The target was large ribosomal subunit protein uL4 from Actinomycetota, in a sequence that may cover only one domain. Its site was a largely helical surface with a short stretch of strand, where hydrophobic side chains lay among arginines and other polar residues. Every structure here was computed, and every statement about binding rests on a predicted assessment of the interface, with nothing measured.

Target sequence: MVHGPKPRDYSQRTPKKMIAAALRGALSDRARNGRIHAVTELVTGQTPSTKSAKAFLGTLTERKQVLVVIGRADETGAKSVRNLPGVHILAPDQLNTYDVLRADDVVFSVEALNAYIGANTQQQEVSS

Starting design, a 64-residue minibinder: QIELMKFDPGMSPGNALDHIIYLMALSNTPEKKEVIEQLKEIAEAFKNNPEVYEDAIEAIKRIQ

Folding the sequences together gives this model.
């Protein structure tokens, strides 16, 4: 069989659903253990503040490894947390099983959480 | 103040599982009562799908 007409695809083309299911499982596990948090914003106002963000994250968890999921437009939030030890930042479309499982807690902005959920609905193309 | 996305009973099982994650992430907010109500709707809509049903029931037990 030539590659073009009916290739044996040794890439991971079909695993998009399996990858989504694995990520869903990792997030479900973290959610069941009270390790997923949704917040409206990390820092109040338009000025980045590492001190403010550190204090706020400390109200959510005392654990060390925190995955922060925020939209790319949230520059104030990103600048506020990016230098905190143990913090890793992702956009919602960058979420992956490895980073979720490495984290002790996952903190979404509500906007980023909505984006993650909405993208999954569109990718599933519920009823078309 | 957060306006929760509504559960759609026409969701696929995978989307329903995602919605449970969404609701759990928001369970410690003032919207907790609506979170529980939506989890009950998910459980009823998917009572013949053990994976979704059991996750919804477990979520309710944890939140209550």
């Amino acid at each position: 069989m030539v590659h073009g007409p009916k290739p044996r695809d040794y890439s991971q083309r079909t695993p998009k659903k399996m990858i989504a299911a694995a990520l869903r499982g990792a997030l479900s596990d973290r959610a069941r253990n009270g390790r997923i948090h949704a917040v409206t914003e990390l820092v109040t106002g338009q000025t980045p503040s590492t001190k403010s963000a550190k204090a706020f994250l400390g109200t959510l968890t005392e654990r060390k490894q925190v995955l922060v999921v925020i939209g790319r437009a949230d520059e104030t939030g990103a600048k506020s947390v990016r230098n905190l030890p143990g913090v890793h930042i992702l956009a919602p479309d960058q979420l992956n099983t490895y980073d979720v499982l490495r984290a002790d807690d996952v903190v979404f902005s509500v906007e980023a959480l909505n984006a993650y959920i909405g993208a999954n609905t569109q990718q599933q193309e519920v009823s078309s | 103040q957060i306006e929760l996305m509504k559960f759609d009973p026409g969701m696929s099982p995978g989307n329903a599982l995602d919605h449970i994650i969404y609701l759990m992430a928001l369970s410690n907010t003032p919207e907790k009562k609506e979170v529980i109500e939506q989890l009950k709707e998910i459980a009823e809509a998917f009572k013949n799908n053990p994976e979704v049903y059991e996750d919804a029931i477990e979520a309710i037990k944890r939140i209550q």

The binder's first helix lay against target residues R24 to A31, the strand at I36 to A38, and the helix running from V110 to Q124. Its third helix met target R32 and N33. Each trial was compared with the reference, the best design up to that point.

## Trial 1

D18V/R62S was computed to be strongly unfavorable. In the binder's first helix, D18 had formed a salt bridge with target R24 and a hydrogen bond with N120; valine kept only nonpolar contact there and with Y116. In the third helix, R62 had hydrogen-bonded to the backbone of target R32 and N33, whereas serine made no lasting contact. Binder G14 also lost its backbone hydrogen bond to R24, so the cost could have arisen in several places.

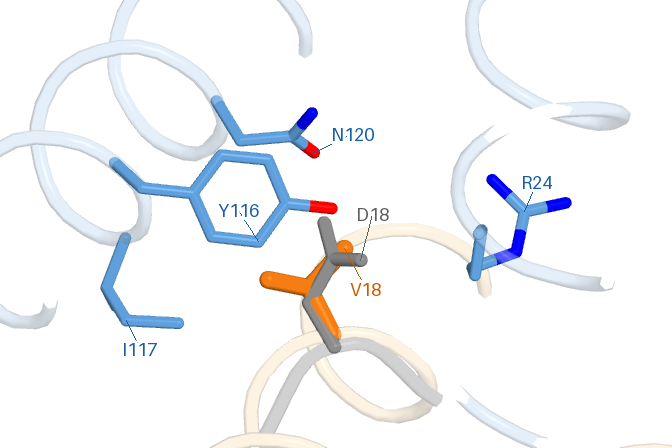
D18V near target R24, Y116, I117 and N120, with the old side chain gray, the new one orange and target residues blue. These views use one predicted model apiece and draw its polar contacts as dashes; the text follows the consensus of the predictions, so the two can differ.

## Trial 2

With L17A/A25L, the modelled interface deteriorated sharply, and the binder could not be placed reliably. Both positions lay in the first helix, L17 against target R24 and A25 against I36, with its backbone hydrogen-bonded to that of A38. Such a close approach probably left little room for leucine, although trimming L17 may also have mattered.

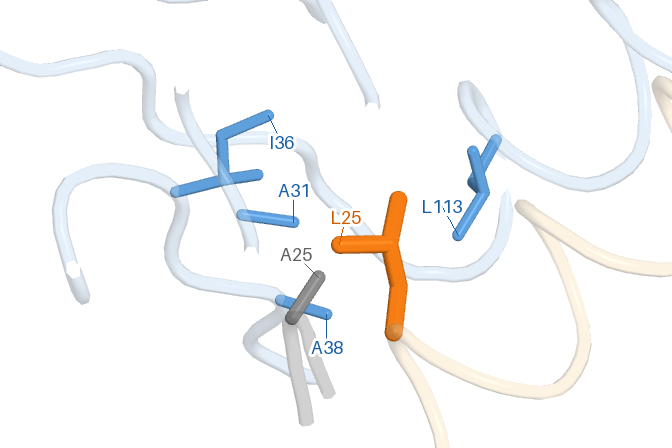
A25L near target A31, I36, A38 and L113.

## Trial 3

S12V/Y22F was heavily disfavored by the calculation, which found no dependable binding arrangement. Binder S12, in a loop, had only grazed target Q124, while Y22 in the first helix had rested on L113 and I117. Phenylalanine retains the ring but lacks the hydroxyl, and the original contacts did not explain so large an effect.

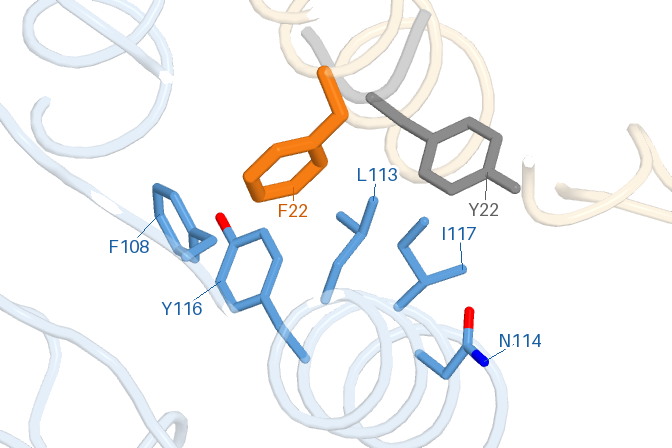
Y22F near target F108, L113, N114, Y116 and I117.

## Trial 4

The predicted effect of N15Q/Y22F was also strongly negative, again with an uncertain placement. Glutamine lengthened the first-helix amide that had touched target Q124. Because Y22F was common to this trial and the previous one, the missing hydroxyl became the likelier cause.

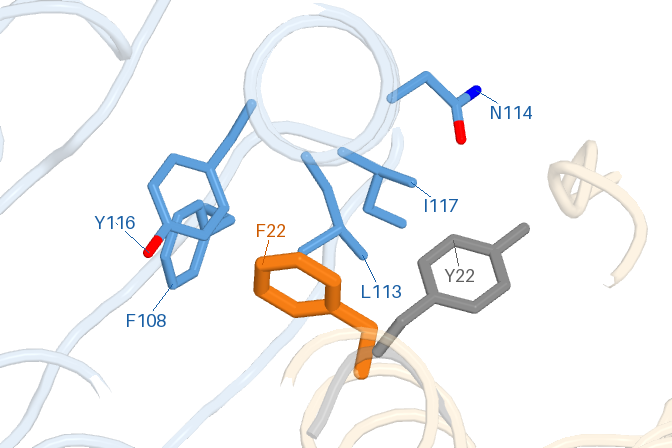
Y22F beside target L113, N114 and I117, with F108 and Y116 also drawn.

## Trial 5

L17Y/L26M was expected to be a weaker binder. Tyrosine still lay against target R24, as L17 had. Methionine, toward the end of the first helix, kept the contacts of L26 with target A38 and L113 and added V110. Extra reach on this hydrophobic patch thus did not guarantee a gain, and the contacts left the loss unexplained.

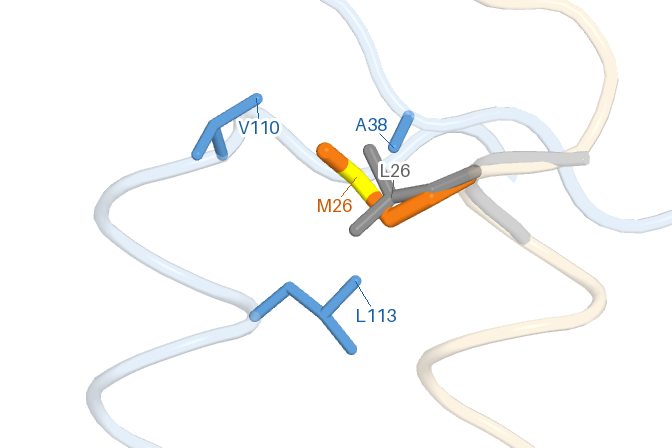
L26M near target A38, V110 and L113.

## Trial 6

The modelled interface improved with N15S/K32R, which became the reference. Where binder N15 had simply leaned on target Q124, S15 made a backbone hydrogen bond to it and another hydrogen bond to E125. Binder S12 also gained a hydrogen bond to Q124. Position 32, in the binder's second helix, had no persistent target contact as lysine or arginine. A closer polar fit around the small serine was a plausible explanation, though neither replacement was tested alone.

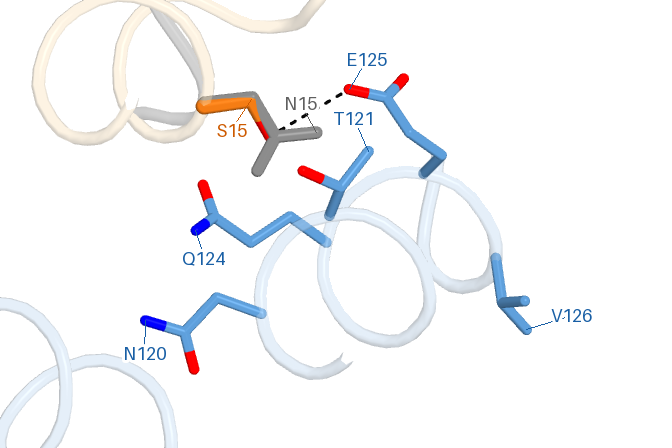
N15S near target N120, T121, Q124, E125 and V126.

## Trial 7

D18Q/A25V had a negative predicted effect. Glutamine gave up the salt bridge to target R24 and the hydrogen bonds to N120 and Q124, instead spreading over Y116 and I117 and hydrogen-bonding to Y116. Valine touched target I36, A38 and L113, but the backbone hydrogen bond to A38 disappeared, suggesting that its branched side chain held the helix away from the strand. Binder Y22 gained a hydrogen bond to target N114, while S12 and G14 lost theirs to the target.

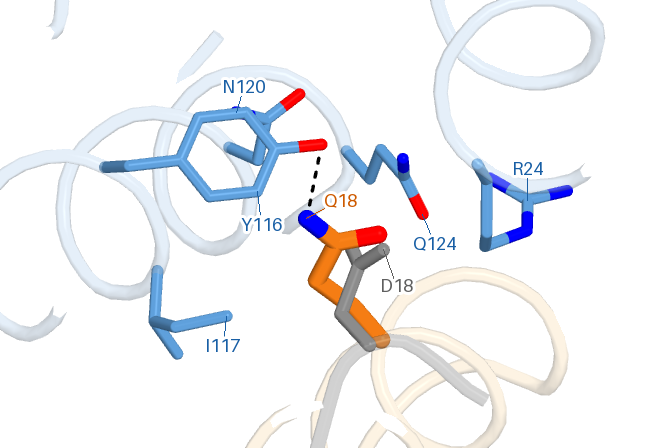
D18Q near target R24, Y116, I117, N120 and Q124.

## Trial 8

D18A/M24Q was favored by the calculation and was carried forward. Alanine only brushed target R24, Y116, I117 and N120, while glutamine, further along the first helix, touched A31 as methionine had. The gain came despite losing the R24 salt bridge and hydrogen bonds from binder S12, S15 and R62, so that bridge was evidently dispensable. A small residue with a strong helical preference may have seated the helix better, but M24Q could equally have contributed.

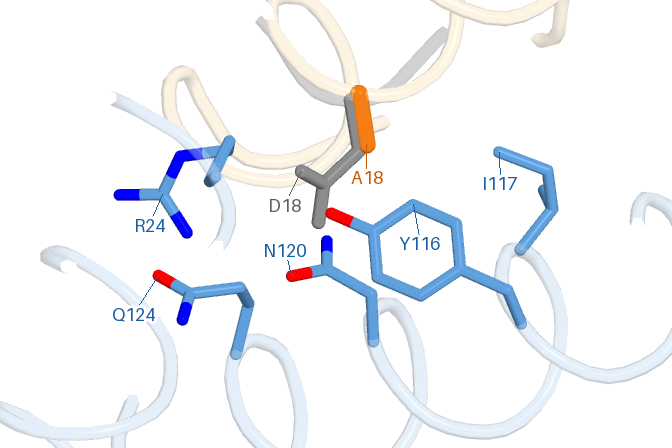
D18A near target R24, Y116, I117, N120 and Q124.

## Trial 9

S15K/L26N was expected to be a much weaker binder. Lysine reached target T121, which serine had scarcely touched. Asparagine largely withdrew from target A38 and L113, where leucine had been seated. A short polar amide is a poor match for that hydrophobic patch and was the more obvious suspect.

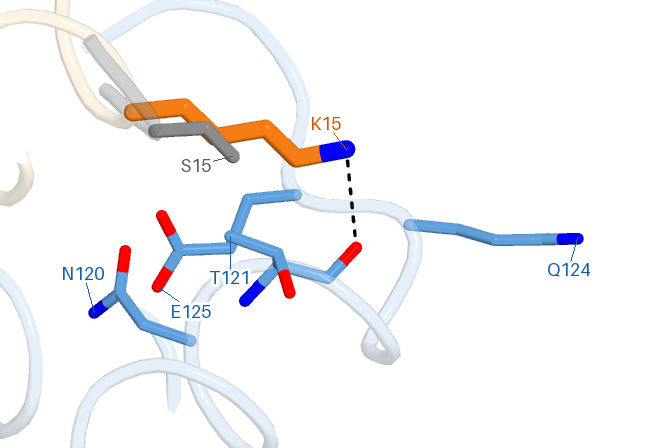
S15K near target N120, T121, Q124 and E125.

## Trial 10

The calculation disfavored G14Q/R62I. Early in the first helix, glutamine made fuller contact with target R24 than glycine had. Isoleucine settled against target R32, replacing the arginine's light contacts with A31, R32 and G34. The contacts offered no clear cause, although isoleucine cannot donate side-chain hydrogen bonds to the backbone there.

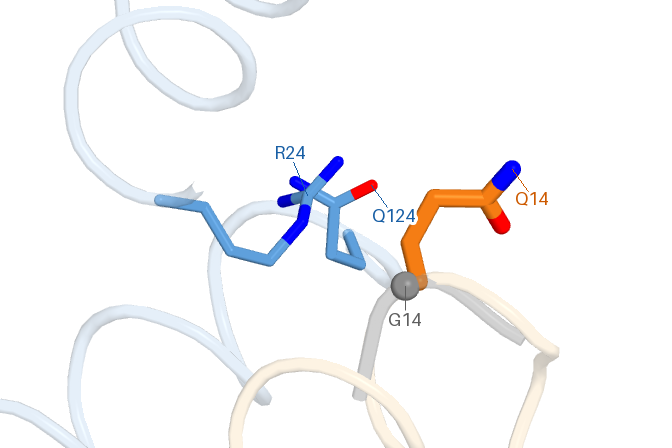
G14Q near target R24 and Q124.

## Trial 11

For I21Y/Y22H the predicted effect was severely negative, and no trustworthy complex emerged. Binder I21, in the middle of the first helix, had fitted against target R24, L27 and S28. Tyrosine may have been too large for that space, while histidine offered target L113 and I117 a smaller, more polar ring.

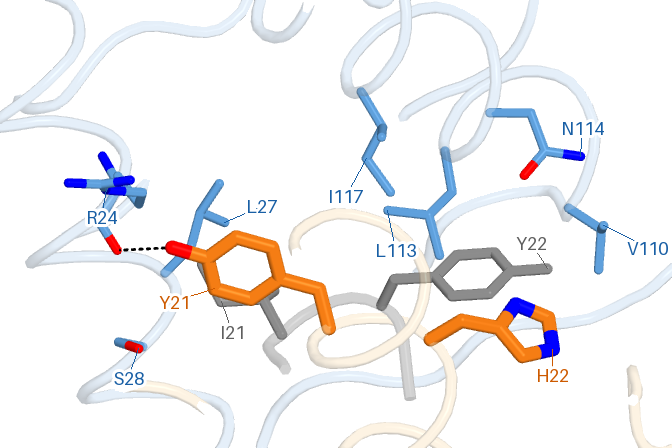
I21Y/Y22H near target R24, L27, S28, L113, N114 and I117.

## Trial 12

M11L/Y22F was computed to be highly unfavorable, leaving the binder's position unresolved. M11 lay in a binder loop without regular target contact. Y22F had now accompanied the same collapse with different partners, which pointed to the tyrosine hydroxyl. The hydrogen bond to target N114 in trial 7 suggested a role for it, but that bond was not a steady feature of the reference.

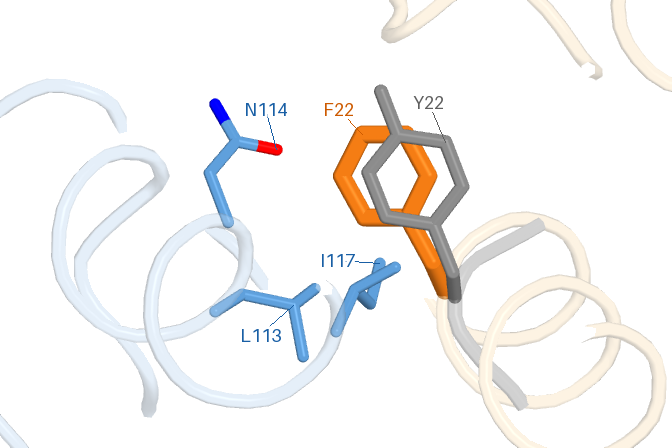
Y22F near target L113, N114 and I117.

## Trial 13

The modelled interface deteriorated greatly with I21M/Q24N. Methionine kept target L27 and S28, left R24, and extended to A31, L113 and Y116, while the shorter asparagine still touched A31. Touching more of the target did not help, perhaps because flexible methionine lacked the compact, branched shape of isoleucine.

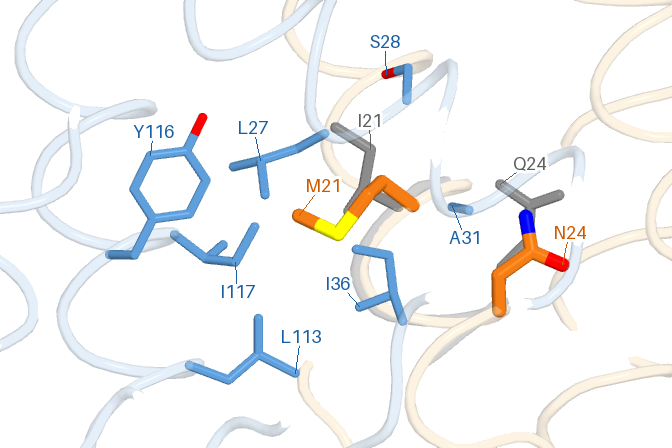
I21M/Q24N near target L27, S28, A31, I36, L113 and Y116.

## Trial 14

A18I/D55N carried a large predicted penalty. Isoleucine pressed against target R24, I117 and N120, where alanine had sat lightly. In the third helix, asparagine exchanged the salt bridge between D55 and target R32 for hydrogen bonds to S28 and R32. Either the lost charge pairing or crowding at position 18 could have been responsible, the latter agreeing with the valine and glutamine trials.

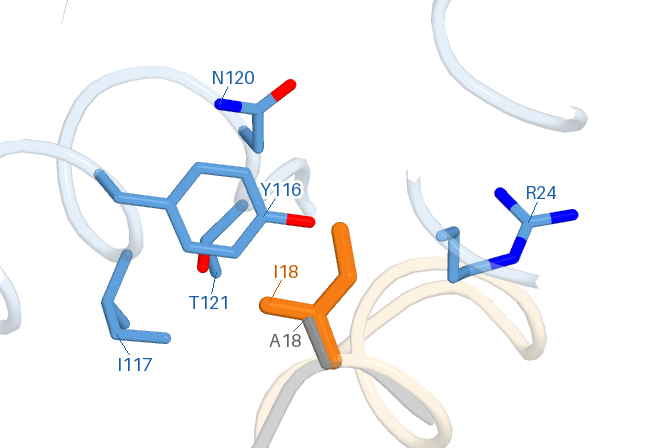
A18I near target R24, Y116, I117, N120 and T121.

## Trial 15

S12T/I21E was strongly disfavored by the calculation and gave no reliable docking. Threonine was a modest change at a loop position that only skimmed target Q124. Glutamate put a charge where I21 had covered target L27, and the cost of burying it probably outweighed any attraction to nearby R24.

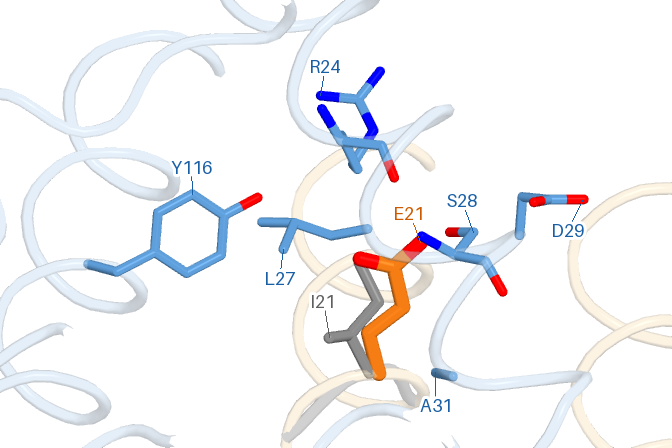
I21E laid onto the earlier design's pose, near target R24, L27, S28, D29, A31 and Y116.

## Trial 16

L26Y/E58A was expected to be a stronger binder and became the reference. Tyrosine kept target A38 and L113 and added V110, while neighboring binder A25 gained contact with H37 and A38. Position 58, in the third helix, had no sustained target contact before or after. Since methionine had also reached V110, any benefit from tyrosine more likely came from its broad, rigid ring. Alanine might also have helped by stabilizing its helix.

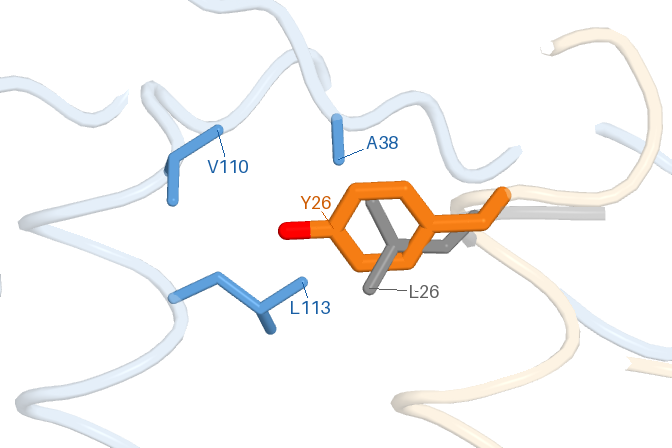
L26Y near target A38, V110 and L113.

## Trial 17

With G14D/I21Q, the predicted effect was sharply negative and the binding geometry uncertain. Aspartate added bulk and charge where glycine had lain close to target R24, N120 and Q124. Glutamine replaced the hydrophobic contact with target L27, suggesting that even an uncharged polar residue was unsuitable at position 21.

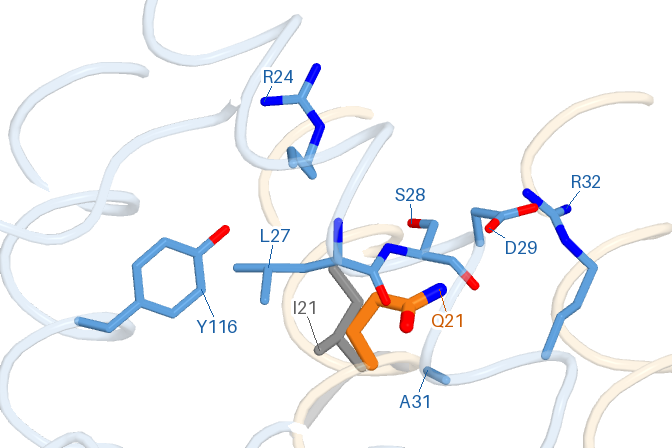
I21Q laid onto the earlier design's pose, near target R24, L27, S28, A31, R32 and Y116.

## Trial 18

Q24E/R62L was computed to be very unfavorable. Glutamate still touched target A31 but introduced a charge beside it. Binder R62 had hydrogen-bonded to the A31 backbone and lain along N33 and G34, whereas leucine touched only R32. Binder A25 also lost target H37. As with serine and isoleucine, the loss of arginine's long reach and hydrogen-bond donors may have loosened this edge.

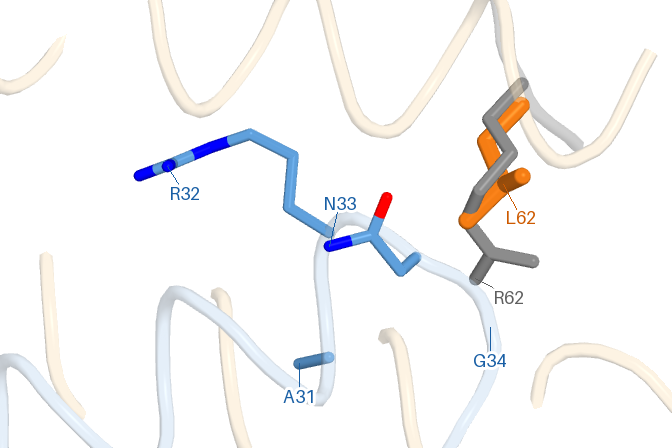
R62L near target A31, R32, N33 and G34.

## Trial 19

Under I21F/A25G the modelled interface deteriorated drastically, with no credible placement. Phenylalanine was hydrophobic but probably too bulky for the space by target L27 and S28. Glycine removed the methyl group that had met target I36, H37 and A38, and may also have destabilized the helix.

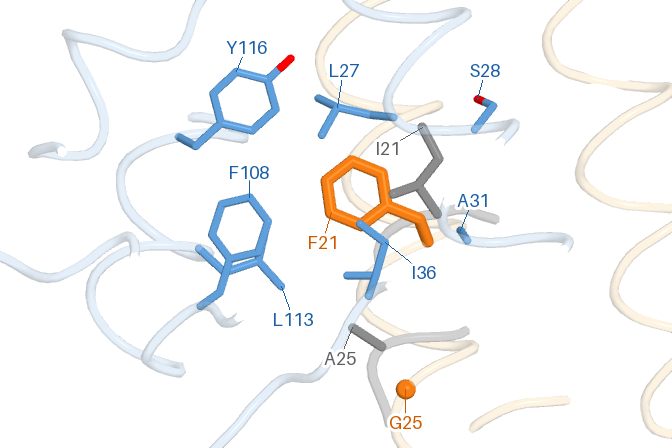
I21F/A25G near target L27, S28, A31, I36, L113 and Y116.

## The final design

The best design came from trial 16 and carried N15S/D18A/M24Q/L26Y/K32R/E58A. Its interface was predicted with confidence, and it was expected to be a much stronger binder than the start.

Final sequence: QIELMKFDPGMSPGSALAHIIYLQAYSNTPERKEVIEQLKEIAEAFKNNPEVYEDAIAAIKRIQ

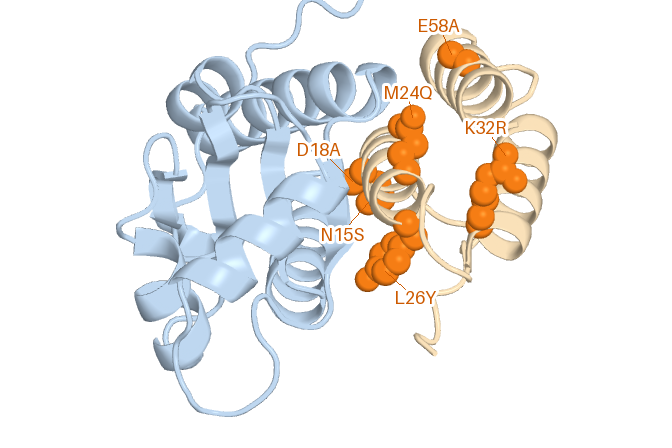
The final complex, with the target pale blue, the binder pale orange and side chains that differ from the start as orange spheres.

## What the target wanted

Replacements always came in pairs, so preferences at single positions remained inferences. The predictions favored a first helix carrying compact, hydrophobic I21 against target R24, L27 and S28, and Y22, hydroxyl included, against L113 and I117. They favored alanine at 25, close enough for a backbone hydrogen bond to target A38, and tyrosine at 26 over A38, V110 and L113.

Around this core, small residues fared best at binder positions 14, 15 and 18, with glutamine at 24 beside target A31. Binder I2 and M5 added contacts with target T40, N114 and I117. From the third helix, the predictions favored keeping D55 paired with target R32 and R62 reaching the backbone at A31.

The calculation disfavored designs with aromatic, polar or flexible substitutes at 21, phenylalanine or histidine at 22, anything larger or smaller than alanine at 25, asparagine at 26, branched bulk at 18, or no arginine at 62. A close fit of shape appeared to matter more than touching additional target residues.